# Designing a minibinder for a GntR family regulator

The target is a GntR family transcriptional regulator from Pseudomonadota.

Target sequence: MTTLLNQQPRYLQLAQTLINEIQAGKYGIGDLLPTEYDLCEQFGASRFTVREAVKRLVQMGLVDRQAGVGTRVRAQQAVSGYQQVMQQLGDLQQYTADTELDIVSRQTIEIDESLCGLLRATPGETWLRIEALRRSGESRYPICVSEIYIHPAFRTVENVGSATHEPIYTLIERQFGEQITEVQQEIRAVNVTGAQARQLNVKARSAALWICRHYINRRGEVVEVAISTHPAERFSYSEKFQRDWRPV

Starting binder: SMTRQEMEQELQWLQEFLIAALQERNRRRAAGEDGPDDPESIEVAEHIKSARQLIEAYQEALQ

All structures and binding effects described here are predicted; none are measured.

## 1. H47I

The starting binder is the current lead. Its H47, on helix 2, rests against target P9, Y11, F48 and T49 and hydrogen-bonds to the Y11 backbone. Does H47I bind more tightly or more loosely?

Far more loosely, by prediction, and no reliable pose emerges. Isoleucine has neither the flat ring nor the polar nitrogens of histidine, and this site may need both.

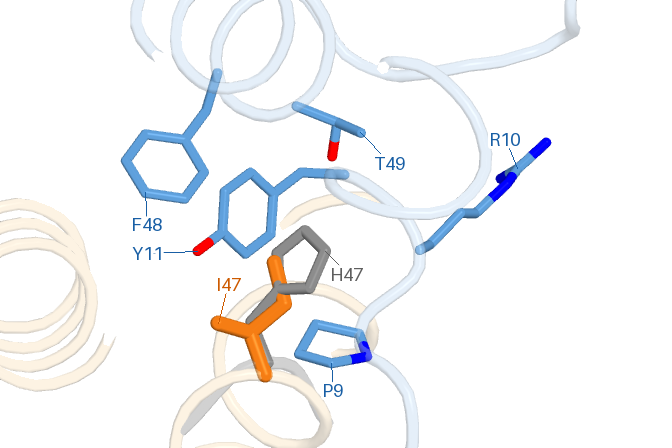
H47I on the earlier pose beside target P9, Y11, F48 and T49, with the old side chain gray, the new one orange and target residues blue. These views use one predicted model apiece and draw its polar contacts as dashes; the description keeps to bonds found in a majority of the models.

## 2. V44I

Binder V44, on helix 2, only grazes target F48. Is the V44I mutant a worse binder than the current lead?

No, its predicted binding is about the same. I44 settles against F48, but the added hydrophobic contact apparently matters little. Valine stays.

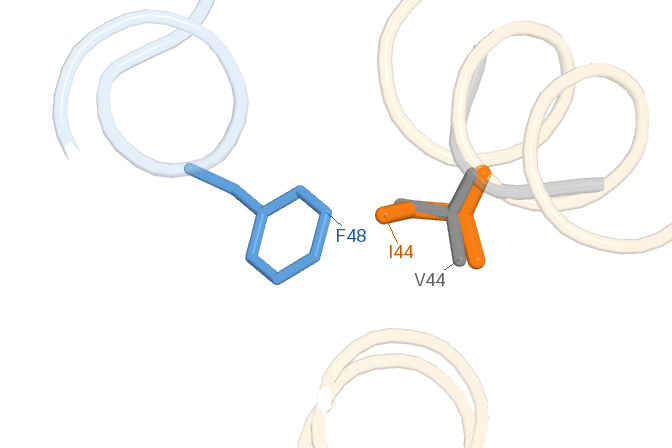
V44I beside target F48.

## 3. W13S

Binder W13, on helix 1, lies against target R56, Q59 and M60. Suppose W13S is introduced: what happens to binding?

It is predicted to weaken sharply. S13 merely brushes target Y11, R56 and Q59. The binder shifts, making fresh contacts with target R10 and the S46 backbone but losing the hydrogen bond from its E16 to Q59. Serine probably cannot replace tryptophan's broad packing surface.

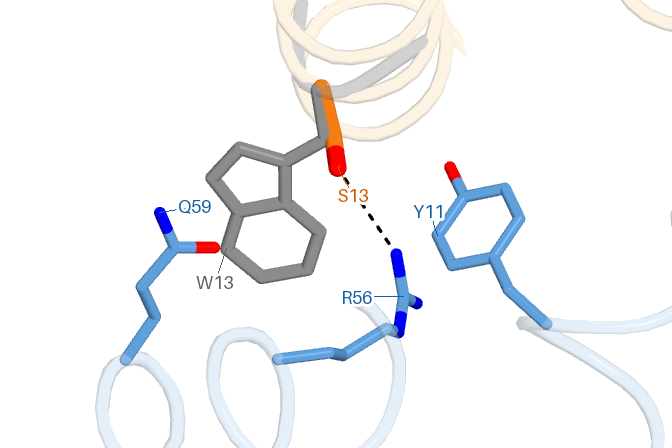
W13S beside target Y11, R56 and Q59.

## 4. E43Q

Binder E43, on helix 2, forms a salt bridge with target R10 and hydrogen-bonds to S46 and T49. Does the E43Q mutant lose grip?

Yes, its modelled grip loosens greatly, and its placement becomes uncertain. Glutamine is similar in size but neutral, which suggests that this polar patch needs the carboxylate.

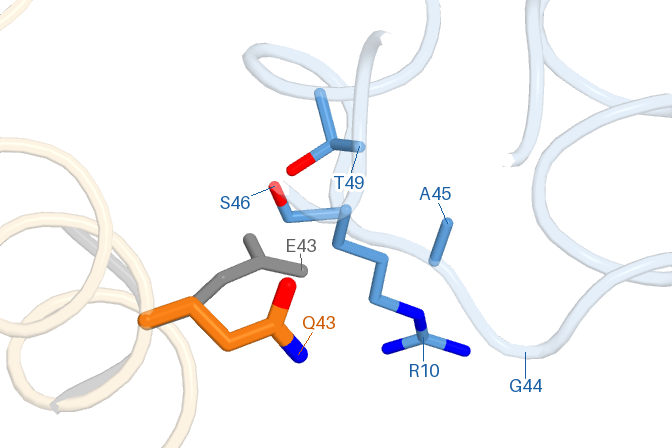
E43Q on the earlier pose beside target R10, S46 and T49.

## 5. A45E

Binder A45, on helix 2, has no lasting contact with the target. Does A45E make binding tighter or looser?

Tighter, the prediction says, and this mutant becomes the current lead. The pose shifts, yet E45 also stays clear of the target, so no direct contact explains the gain.

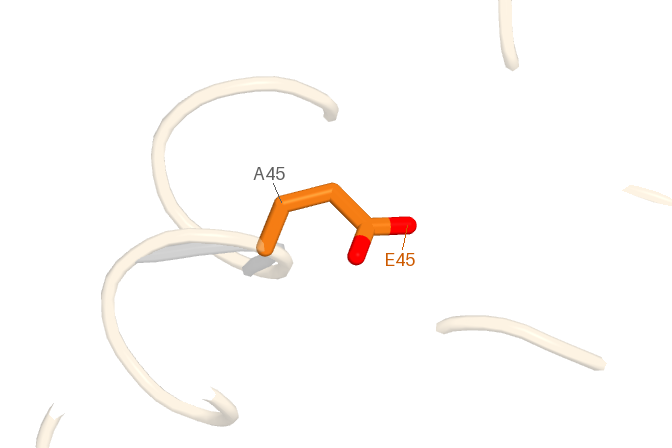
A45E, with no target residue close enough to draw.

## 6. R28L

Binder R28, on helix 1, sits outside the interface. Is binding worse after R28L?

No, it is expected to match the current lead, which stays. L28 makes no stable contact either, and binder E40 loses its contact with target S46 at little apparent cost.

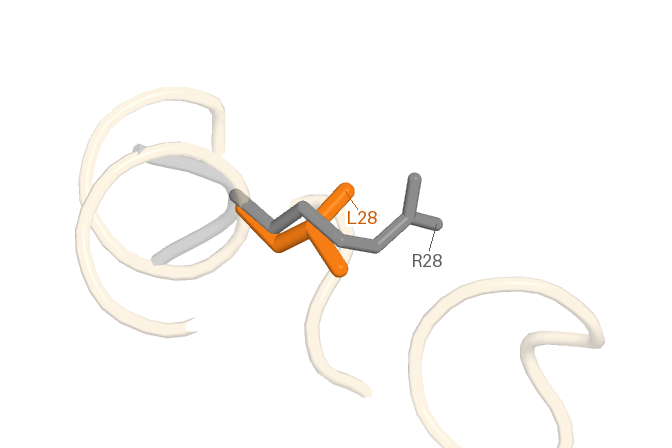
R28L, with no target residue in range.

## 7. I42K

Binder I42, on helix 2, does not engage the target. What happens if I42K places a positive charge there?

Probably little change in predicted binding, and the substitution is set aside. K42 seemingly has no target partner to attract or repel.

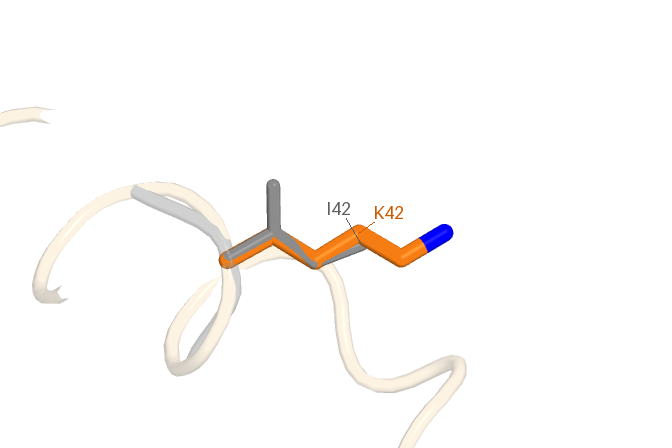
I42K, with no target residue nearby.

## 8. V44I

In the current lead, which carries A45E, binder V44 has no consistent target contact. Does V44I cost any grip in this setting?

No, the computed grip stays about the same, and valine remains. I44 again meets target F48, while binder L54 parts from target L4. Extra bulk here seems to offer no net benefit.

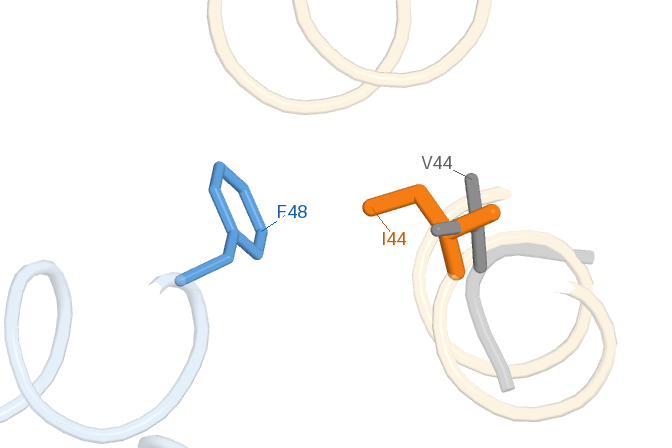
V44I next to target F48.

## 9. W13S

Binder W13 still covers target R56, Q59 and M60. With A45E present, does W13S bind more tightly or more loosely?

Much more loosely, in the model. S13 hydrogen-bonds to R56, but the pose moves and binder E16 again loses its bond to Q59. A small polar contact appears to be a poor trade for aromatic packing.

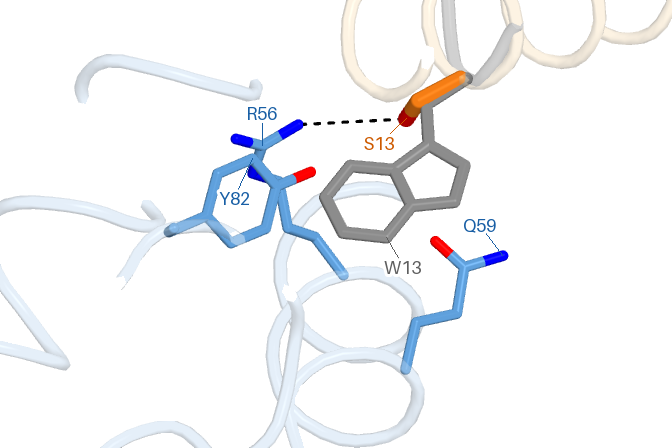
W13S near target R56, Q59 and Y82.

## 10. L54A

Binder L54, on helix 2, presses against target L4 and P9. Is the L54A mutant a worse binder?

No, it is predicted to bind better and becomes the current lead. The pose shifts, A54 meets target L5, and binder M2 settles against target T2, T3 and L4. Binder H47 gives up its packing against target T49 and its bond to the Y11 backbone. The smaller side chain may let the target's N-terminal segment fit more snugly.

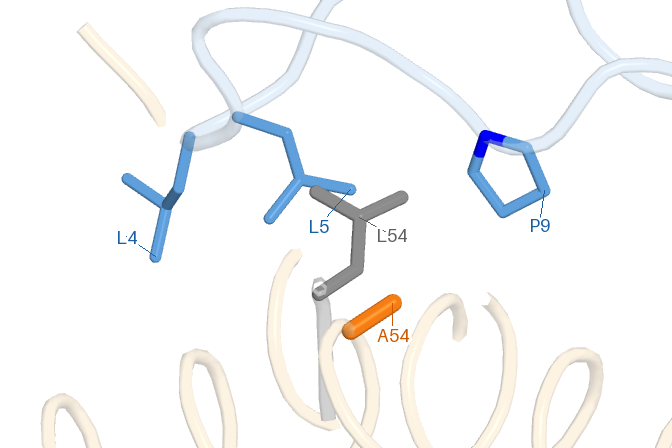
L54A beside target L4, L5 and P9.

## 11. E43I

Binder E43 now hydrogen-bonds to target S46 and T49, without the R10 salt bridge. Suppose E43I is introduced: how does binding respond?

Predicted binding drops steeply, with no dependable pose. Isoleucine cannot hydrogen-bond to these hydroxyl-bearing residues. Since glutamine also fares badly, the negative charge probably matters too.

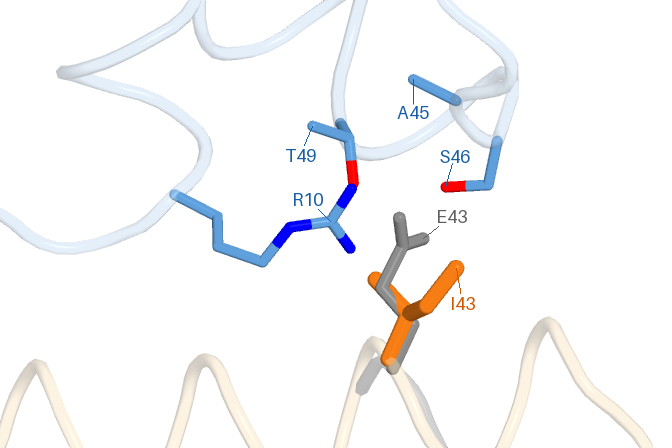
E43I on the earlier pose beside target R10, S46 and T49.

## 12. Q5I

Binder Q5, early in helix 1, makes no persistent target contact. Does Q5I loosen the grip?

No, the expected grip is about the same, and glutamine stays. I5 finds no steady partner, so its hydrophobic surface likely goes unused.

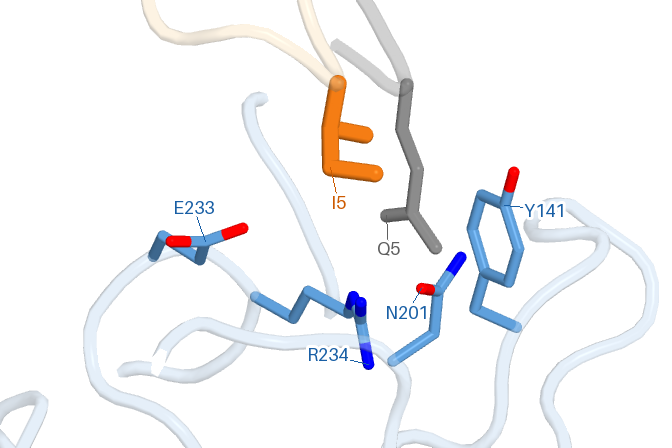
Q5I with target Y141, N201, E233 and R234.

## 13. L14I

Binder L14, on helix 1, lightly touches target Y11, L12 and R56. Is binding tighter or looser with L14I?

Neither; the mutant is predicted to bind about as well, and leucine stays. I14 skims Y11 and R56, contacts probably too marginal for side-chain branching to matter.

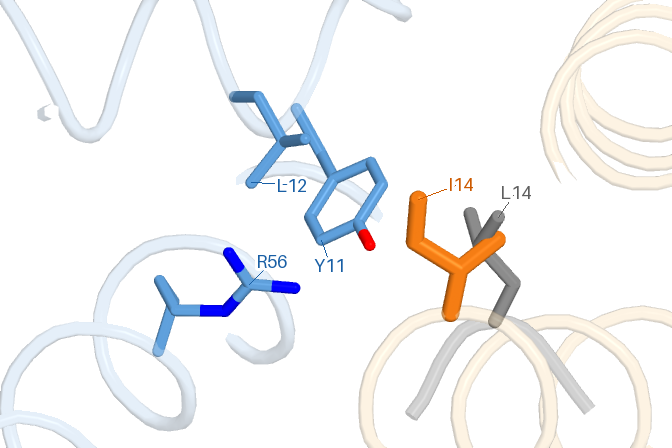
L14I near target Y11, L12 and R56.

## 14. T3S

Binder T3, in the loop before helix 1, has no stable contact with the target. Is binding worse after T3S?

Yes, far worse in the prediction, so threonine stays. S3 makes no steady contact either, but binder M2 loses target T2 and L4, and binder Y58 loses its hydrogen bond to target T3. Threonine's methyl group may help hold the loop in a shape that supports these contacts.

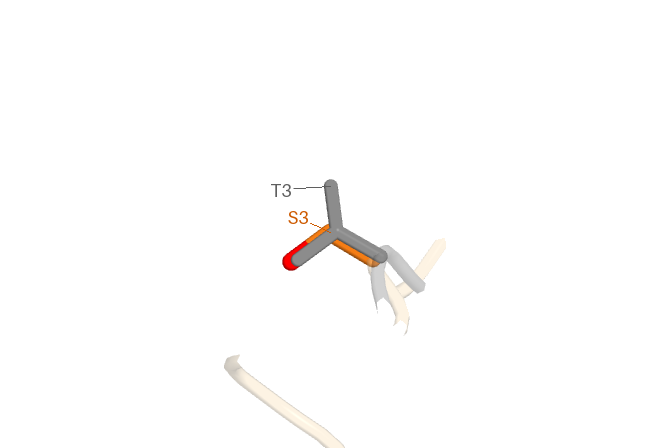
T3S, with no target residue close enough to show.

## 15. R28L+I42K+A57V

Binder R28 and I42 lie outside the interface, while A57, on helix 2, just grazes target L5. What happens with R28L+I42K+A57V?

Predicted binding improves, and all three substitutions enter the current lead. V57 nestles against L5, while L28 and K42 stay off the target. Binder H47 regains target T49 but loses Y11, and binder E40 leaves target S46. Hydrophobic packing by V57 is a plausible cause, since the other two change little singly in an earlier lead. A57V is never tested alone, however, so the gain belongs to the combination.

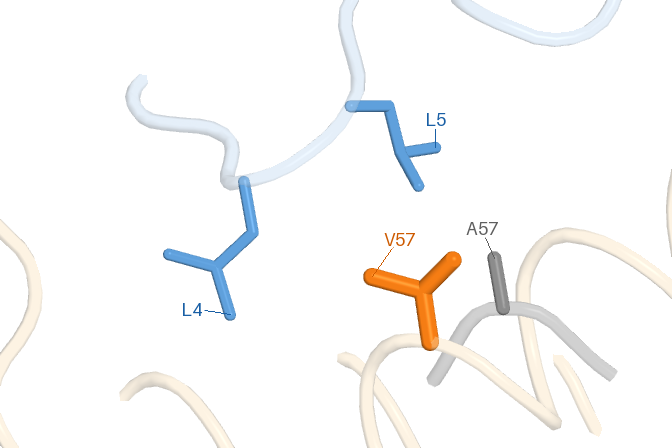
A57V beside target L4 and L5.

## 16. Q9R

Binder Q9, on helix 1, has no regular target partner. Does the Q9R mutant lose grip?

No, its modelled grip holds about steady, and glutamine stays. R9 forms no lasting contact, so its charge presumably adds little.

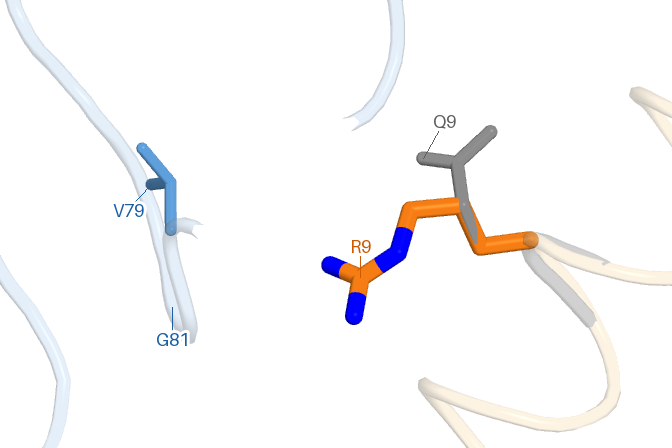
Q9R near target V79 and G81.

## What this target wants from a binder

The best design carries R28L+I42K+A45E+L54A+A57V. It is predicted to bind far better than the starting binder, with a confidently modelled interface.

Final binder: SMTRQEMEQELQWLQEFLIAALQERNRLRAAGEDGPDDPESKEVEEHIKSARQAIEVYQEALQ

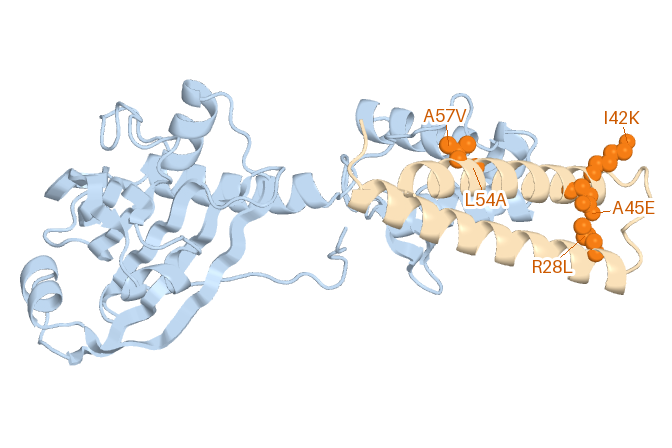
The final complex, with the target pale blue, the binder pale orange and the substituted side chains as orange spheres.

On helix 1, the predictions favor a large aromatic side chain at binder position 13, with tryptophan covering target R56, Q59 and M60. Beside it, binder E10 forms a salt bridge with R56 and binder E16 hydrogen-bonds to Q59. Binder F17 lies against target Y11, F48 and E52, and binder A20, A21 and E24 also meet F48. These supporting positions are untested.

On helix 2, the predictions favor a carboxylate at 43 for target S46 and T49, and histidine at 47 to pack against target F48 and hydrogen-bond to T49. Further along, they favor small hydrophobic residues facing target L5: alanine at 54 and, less certainly, valine at 57. Binder M2, M7 and Y58 also hold the target's N-terminal segment, apparently with indirect help from binder T3.

The predictions argue against serine at binder positions 3 and 13, a neutral residue at 43 and isoleucine at 47. Extra bulk at 44 brings no clear benefit, nor do the substitutions tried at 5, 9 and 14. Positions outside the interface still deserve attention, since A45E helps predicted binding and T3S harms it without either touching the target steadily.